Antibody variants against a bacterial glyoxalase-like protein

The target is a glyoxalase-like domain-containing protein from bacteria. The site of interest spans several strands and loops and part of a helix.

Target sequence: MTDSPQPARKPNPARAGVLFYAKDPARLSAFYERILGATVLHADADHRVLKSADTQLIIHAIPEQYSRDIVIASPPKAREEQAIKPFFTVASLEDAERAAEQCGGRAAGPVWPGPGMRVRNFCDPEGNIVHLREMLPG

Starting antibody Fv, heavy and light variable domains: VH: QVQLQQSGPRLVRPSQTLSLTCAISGDSISSKDSVWNWIRQSPSRGLEWLGYTYYNLEEFNDYAVSVKSRITVNPDTSRNQFTLQLNSVTPEDTALYYCARDSYPLPFDYWGQGTLVTVSS VL: QSALTQPASVSGSPGQSITISCTGTSSDIGGNDFVSWYQQHPDKAPKVLLYYVNKRPSGVSSRFSGSKSGNTASLTISGLQAEDQADYHCSSTFMDDAIVFGGGTKLTVL

Predicted starting complex, target first:
Amino acid sequence: MTDSPQPARKPNPARAGVLFYAKDPARLSAFYERILGATVLHADADHRVLKSADTQLIIHAIPEQYSRDIVIASPPKAREEQAIKPFFTVASLEDAERAAEQCGGRAAGPVWPGPGMRVRNFCDPEGNIVHLREMLPG
Amino acid sequence: QVQLQQSGPRLVRPSQTLSLTCAISGDSISSKDSVWNWIRQSPSRGLEWLGYTYYNLEEFNDYAVSVKSRITVNPDTSRNQFTLQLNSVTPEDTALYYCARDSYPLPFDYWGQGTLVTVSS
Amino acid sequence: QSALTQPASVSGSPGQSITISCTGTSSDIGGNDFVSWYQQHPDKAPKVLLYYVNKRPSGVSSRFSGSKSGNTASLTISGLQAEDQADYHCSSTFMDDAIVFGGGTKLTVL
Repeated sequence: MTDSPQPARKPNPARAGVLFYAKDPARLSAFYERILGATVLHADADHRVLKSADTQLIIHAIPEQYSRDIVIASPPKAREEQAIKPFFTVASLEDAERAAEQCGGRAAGPVWPGPGMRVRNFCDPEGNIVHLREMLPG
Repeated sequence: QVQLQQSGPRLVRPSQTLSLTCAISGDSISSKDSVWNWIRQSPSRGLEWLGYTYYNLEEFNDYAVSVKSRITVNPDTSRNQFTLQLNSVTPEDTALYYCARDSYPLPFDYWGQGTLVTVSS
Repeated sequence: QSALTQPASVSGSPGQSITISCTGTSSDIGGNDFVSWYQQHPDKAPKVLLYYVNKRPSGVSSRFSGSKSGNTASLTISGLQAEDQADYHCSSTFMDDAIVFGGGTKLTVL
């Protein structure tokens, strides 16, 4: 919903994305960089912007006044309820599982079959549950 | 060779808790590829999925809506088994109870022997 | 409650083909390909017969085949044999994370 009166000069970022607030933005970024093969478009002390093949992620530090009392367990405890569960496409659920474990996350449920795909919930390093899907060739 | 061996009482009084155990051999409750389920069967309702547990450093569970307020399924990693607890039972919970493994891509490929549980006074 | 509707019984003679239907909604049968079938002989636990609509596990006869159209899945048994006399149950996913079963069909081989 960002119309510009100068369309020839305005970058048009009309795409969907996800913004995460994180206690440790660098660690959370590393997880999604590895899992999605994402490129870092921008990084500074407060946030990182990632781009994967089909989506954009923003990982923003929780302001210190709210984050100083947050403790992230190791391994992180999965959030009990989420009204929104982001989904992402990956090349291989097994490779994603290996990468997740190396970056502080893990598989958080069984593999489910679907039309032309396999899907699985994962827990990221801050306890968010995300849905990964692998498209099948046949 | 995966085997599932069930145990638990066959008679439970109304309002009490039904408690069953499923012991696993030939696989691990902690297997990242396996999901451990409870399913029951009655003449009036047929087969009815109740819920599962999946253990990966902590338990992940899901339950059928019809029993969600009364059911708990717990892994016991030290004994390689999992349990069903169904609270506040009524005669409508009388059924043959099965535990079963779900291991993608084969759903419910191994079943326990079944435990007929009767709920009556 | 059974979310999937199956006929209560079907019958056939040896050598014939029979079909058992399993009807759900766009939220289960119509919404995904996670459809499975189980054969259950008396006093035995169910045994997976088909999964993913039409795939057979190792050791299951090619006489058993499956299909799906819209909200209805079908199990077809060709070349009916006496040992096929059993109860047959269909199953699908409800809303991507719940498992539902049909009410079951008793097959009688005449």

The site includes the target's stretch from Arg106 to Asn121, along with Lys77, Ala78, Lys85 and the helical Glu97 and Glu101. Numbering is sequential along each chain shown. Antibody residues are marked heavy-chain or light-chain, and unmarked residues belong to the target.

Every structure here is computed, and every outcome is inferred from those structures rather than measured. Each candidate is made from and compared with the baseline, the best design so far.

1. What does light-chain Ile99Phe, in CDR-L3, do to the starting design? Prediction: it ranks higher and becomes the baseline. The starting antibody cannot be placed reliably on the target, whereas this candidate settles with its new ring against Trp112. Nonpolar contact with the broad tryptophan side chain plausibly helps steady an otherwise uncertain interface.

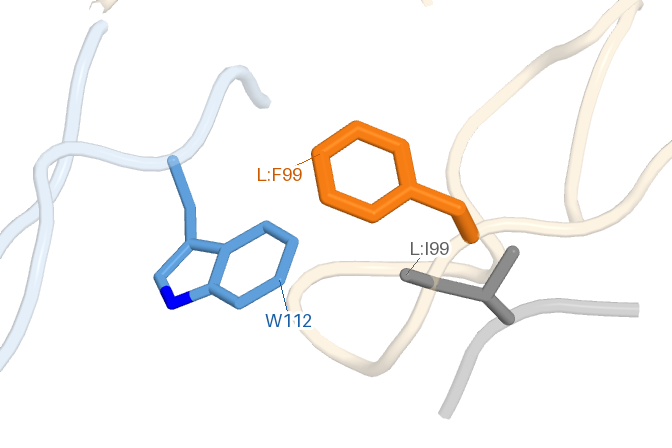
Light-chain Ile99Phe beside target Trp112, with the old side chain gray, the new one orange and the target blue. Only one of the repeated predictions is pictured each time, with dashes for its possible hydrogen bonds; some don't hold up in repeat predictions, and the text doesn't count them.

2. How does heavy-chain Phe60Lys, in CDR-H2, fare? Prediction: it falls far behind, and the baseline stays. The phenylalanine rests against Ala78 and Ala108, and with lysine no dependable binding arrangement emerges. These alanines offer small nonpolar surfaces, which probably cannot compensate a charged group for the water it gives up.

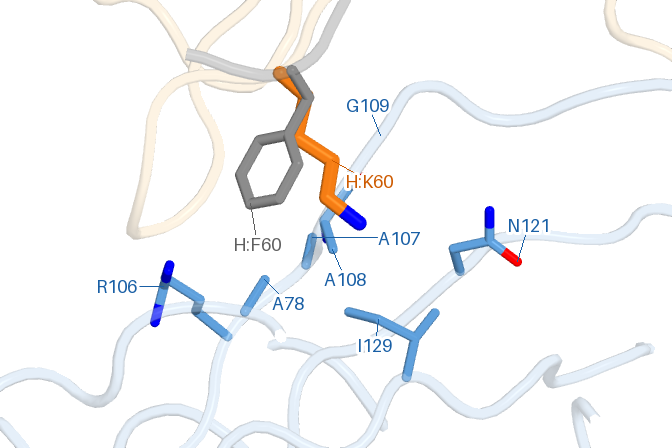
Heavy-chain Phe60Lys, laid onto the baseline pose, near target Ala78, Arg106 and Ala108.

3. What follows from heavy-chain Asn56Trp, also in CDR-H2? Prediction: it ranks about level and is not kept. The asparagine lies against Arg106, hydrogen bonds to it through its own backbone, and also bonds to the backbone of Ala107. Tryptophan only grazes Glu97 and Arg120, and the antibody shifts. Heavy-chain Lys32 moves its salt bridge from Glu101 to Glu97 and loses its bond to Arg120, while light-chain Asp33 gains a hydrogen bond to the backbone of Gly116. Gains and losses appear to cancel.

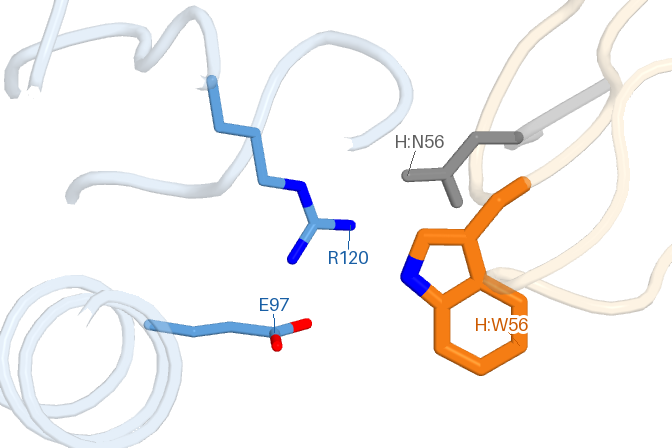
Heavy-chain Asn56Trp near target Glu97 and Arg120, with the baseline antibody laid onto the new pose.

4. What about an acidic side chain, with heavy-chain Phe60Asp? Prediction: it underperforms badly in silico and is dropped. The ring that covers Ala78 and Ala108 is gone, and the antibody's placement becomes uncertain. Both charges now fare poorly here, suggesting that this patch prefers a nonpolar partner.

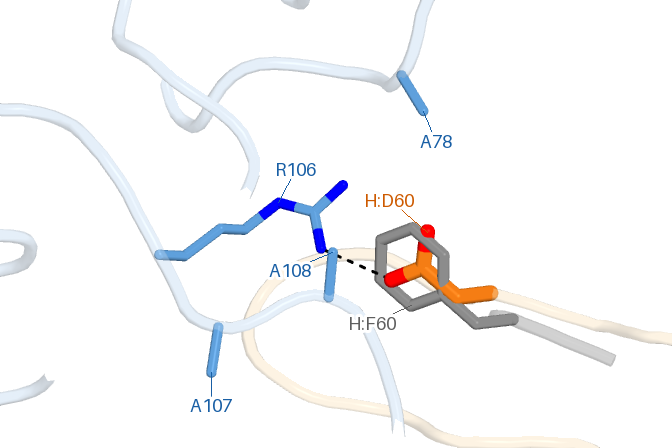
Heavy-chain Phe60Asp with target Ala78, Arg106, Ala107 and Ala108.

5. What happens when heavy-chain Lys32Glu reverses a charge in CDR-H1? Prediction: computed affinity is far lower, so lysine stays. In the baseline it forms a salt bridge with Glu101, and its backbone hydrogen bonds to Arg120. The candidate has no well-defined pose, probably because the replacement sets one acid opposite another.

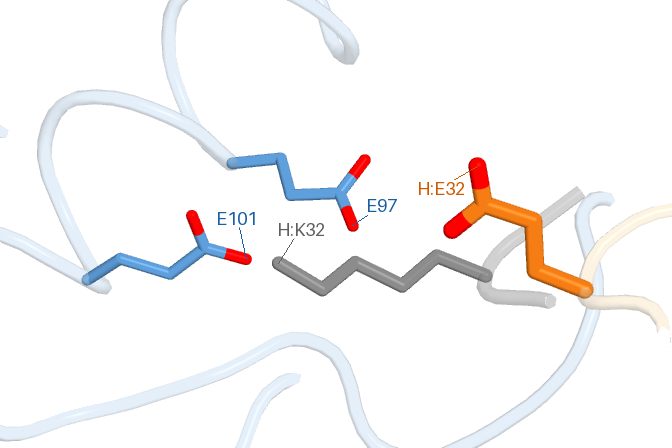
Heavy-chain Lys32Glu with target Glu97 and Glu101.

6. How does heavy-chain Val35Ser, in the same loop, compare? Prediction: it comes out ahead and is carried forward. Valine sits against Pro110, and so does serine. The new side chain is smaller and more polar, but the contacts do not explain the gain.

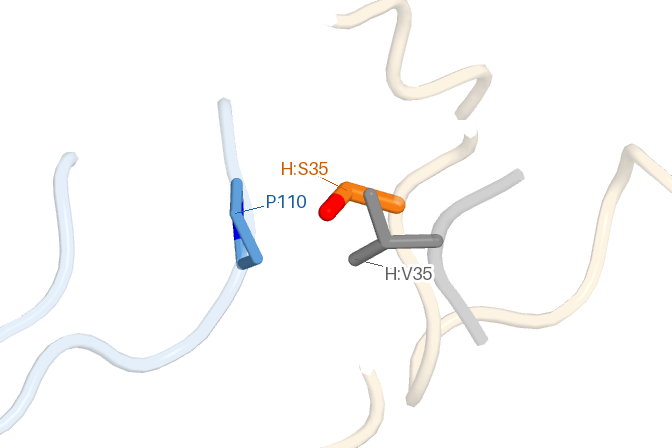
Heavy-chain Val35Ser beside target Pro110.

7. What comes of exchanging rings through heavy-chain Tyr52His, in CDR-H2? Prediction: it ranks far lower, leaving the baseline unchanged. Tyrosine leans on both Pro110 and Trp112, while the histidine candidate cannot be positioned with confidence. A smaller, more polar ring may cover those two nonpolar side chains less well.

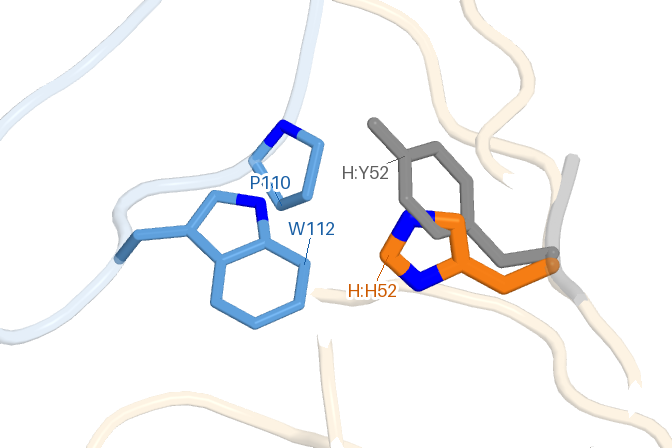
Heavy-chain Tyr52His, laid onto the baseline pose, with target Pro110 and Trp112.

8. Where does heavy-chain Glu58Lys, in CDR-H2, rank? Prediction: far below the baseline, so it is set aside. Glutamate lies along Lys77 and Arg106, forms a salt bridge with the arginine and hydrogen bonds to the backbone of Ala78. With lysine, no convincing complex appears. Repulsion from the two positive target residues is a likely cause.

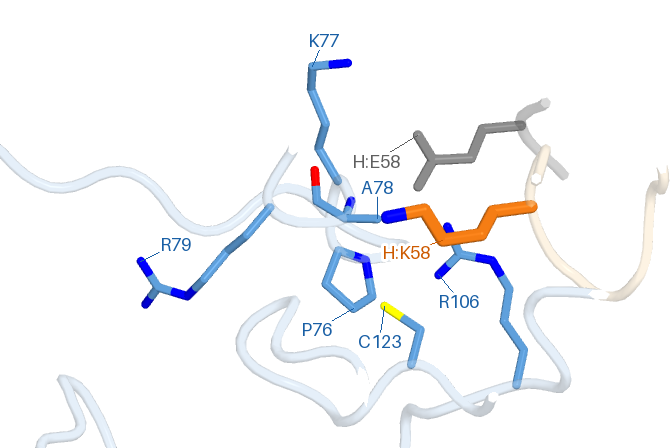
Heavy-chain Glu58Lys, laid onto the baseline pose, near target Lys77, Ala78 and Arg106.

9. How does heavy-chain Asn56Trp fare on the present baseline? Prediction: it comes out far behind, and asparagine stays. The asparagine again holds Arg106 and the backbone of Ala107, but this time tryptophan yields no reliable alternative pose. Only heavy-chain Val35Ser separates this design from candidate 3, so tolerance of the bulky ring seems to depend on the surrounding sequence. The contacts do not show why.

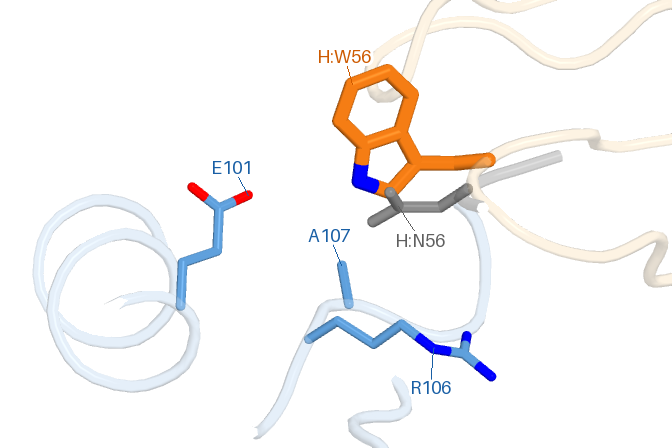
Heavy-chain Asn56Trp with target Glu101, Arg106 and Ala107.

10. What do heavy-chain Phe60Leu and light-chain Phe99Tyr do together? Prediction: expected affinity is much lower, and neither is kept. In the baseline, the heavy-chain ring meets Ala78 and Ala108 and the light-chain ring meets Trp112. The candidate's placement is unresolved. Leucine offers less flat surface and tyrosine adds a hydroxyl to accommodate, so either or both could be responsible.

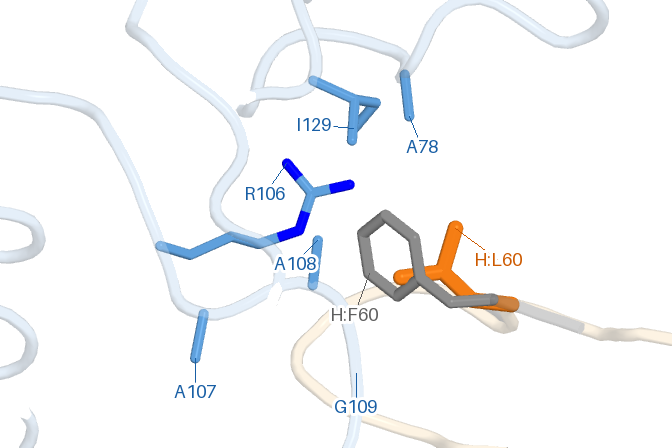
Heavy-chain Phe60Leu near target Ala78, Arg106 and Ala108.

11. What is the effect of heavy-chain Asp102Phe, in CDR-H3? Prediction: it outperforms the baseline in silico and takes its place. Aspartate makes no consistent contact with the target, while phenylalanine brushes Val111 and Pro113. With so little new contact, the gain may owe as much to removing a charge near a nonpolar surface as to adding the ring.

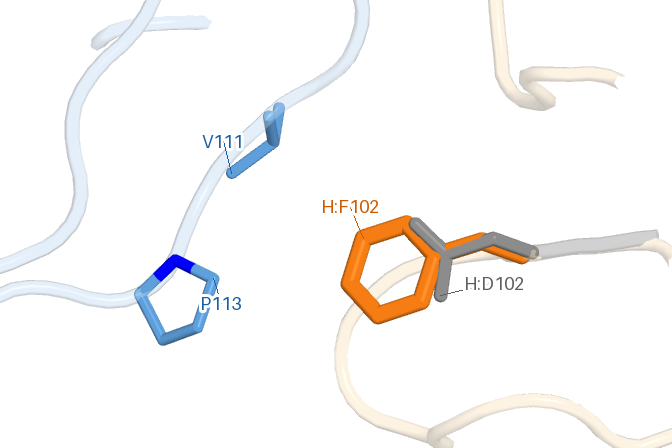
Heavy-chain Asp102Phe with target Val111 and Pro113.

12. How do heavy-chain Glu58Asp and, in CDR-L3, light-chain Asp97Glu fare as a pair? Prediction: the candidate ranks higher, and both enter the baseline. The shorter heavy-chain acid gives up salt bridges to Lys77 and Arg106 and the bond to Ala78, keeping only faint contact with the two basic residues. The light-chain position loses its slight contact with Trp112. Elsewhere, heavy-chain Phe60 gains Arg106 and Cys123 as partners, and heavy-chain Phe102 reaches Pro110 as heavy-chain Tyr52 leaves it. Better seating of these rings may outweigh the lost bonds, though neither replacement can be credited alone.

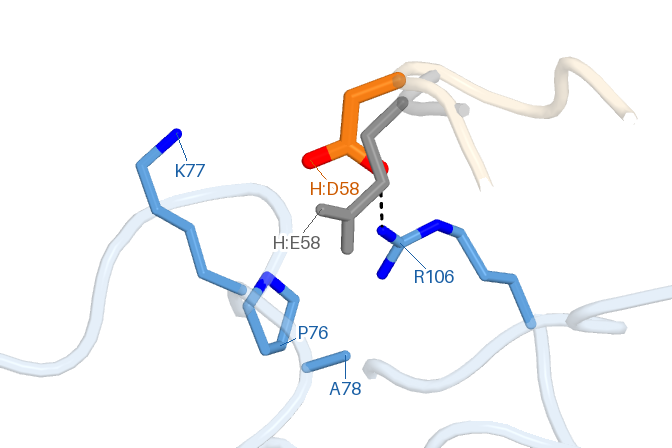
Heavy-chain Glu58Asp with target Pro76, Lys77, Ala78 and Arg106.

13. What results from combining heavy-chain Phe60Tyr with light-chain Asp96Tyr, in CDR-L3? Prediction: modelled affinity is lower, and the baseline holds. The heavy-chain tyrosine keeps Ala108 and hydrogen bonds to Arg106, but loses Ala78 and Cys123. The light-chain replacement gives up a salt bridge with Lys85, a hydrogen bond to Asn121 and contact with Trp112, lying instead against Pro113, Gly114, Pro115, Val119 and His131. Heavy-chain Phe102 also leaves Pro110. The new contacts apparently do not repay the losses, but each replacement's share is unknown.

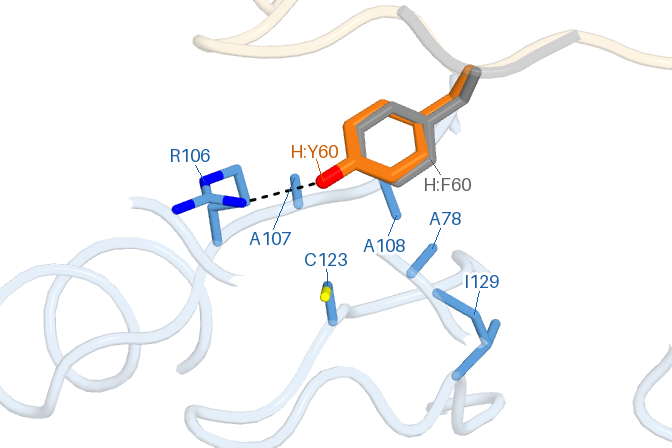
Heavy-chain Phe60Tyr near target Ala78, Arg106, Ala108 and Cys123.

14. What does light-chain Phe99Leu change? Prediction: the candidate comes out roughly even, so phenylalanine stays. Leucine only skims Trp112, where the ring sits snugly, and heavy-chain Phe102 loses Pro110. In return, light-chain Thr93 meets Pro113, light-chain Phe94 meets Pro115, and light-chain Met95 forms a backbone-to-backbone hydrogen bond with Pro113. The rest of CDR-L3 seems able to compensate on this baseline.

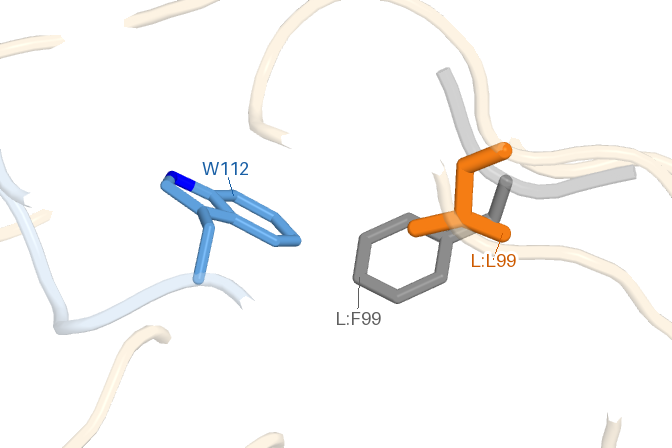
Light-chain Phe99Leu beside target Trp112.

15. How does heavy-chain Tyr54Arg, in CDR-H2, perform? Prediction: it underperforms by a wide margin in silico and is discarded. Tyrosine lies across Ala108, Gly109 and Pro110 and hydrogen bonds to Arg120. The arginine candidate finds no trustworthy pose, probably because it removes that ring and brings a positive charge near Arg120.

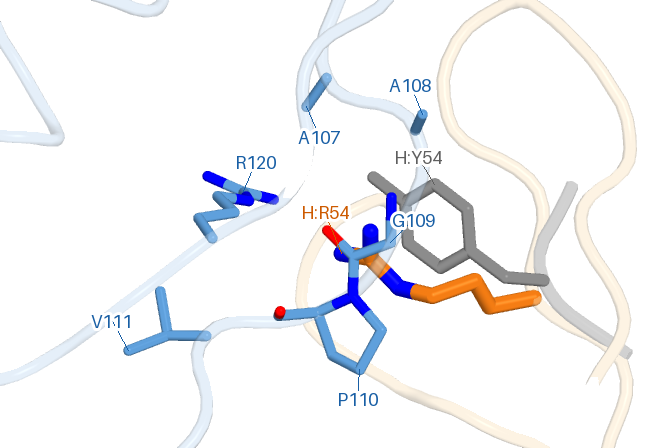
Heavy-chain Tyr54Arg, laid onto the baseline pose, near target Ala108, Gly109, Pro110 and Arg120.

The best design overall is candidate 12, which ranks far above the start and has a confidently predicted interface. It carries heavy-chain Val35Ser, Glu58Asp and Asp102Phe, with light-chain Asp97Glu and Ile99Phe.

Its sequence: VH: QVQLQQSGPRLVRPSQTLSLTCAISGDSISSKDSSWNWIRQSPSRGLEWLGYTYYNLDEFNDYAVSVKSRITVNPDTSRNQFTLQLNSVTPEDTALYYCARFSYPLPFDYWGQGTLVTVSS VL: QSALTQPASVSGSPGQSITISCTGTSSDIGGNDFVSWYQQHPDKAPKVLLYYVNKRPSGVSSRFSGSKSGNTASLTISGLQAEDQADYHCSSTFMDEAFVFGGGTKLTVL

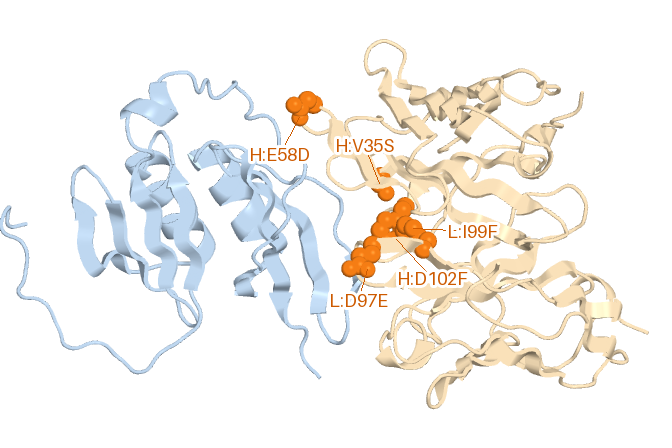
The whole final complex, with the target pale blue, the antibody pale orange and side chains that differ from the start as orange spheres.

Against this target, the predictions favor a largely aromatic cover over Pro110 to Pro113, supplied by heavy-chain Tyr52, Tyr54, Phe102 and Tyr104 and light-chain Phe34, Tyr52 and Phe99. Leucine serves about equally at light-chain position 99 in the final setting. They also favor heavy-chain Phe60 against Ala78 and Ala108, and serine over valine at heavy-chain position 35.

Around this core, the favored polar partners are heavy-chain Lys32 for Glu101, heavy-chain Asn56 for Arg106 and Ala107, and an acid at heavy-chain position 58 near Lys77 and Arg106. Light-chain Asp96 pairs with Lys85 and Asn121, though its contribution is not isolated. In the heavy chain, the predictions argue against reversing the charge at 32 or 58, placing a charge at 54 or 60, using histidine at 52, and counting on room for tryptophan at 56.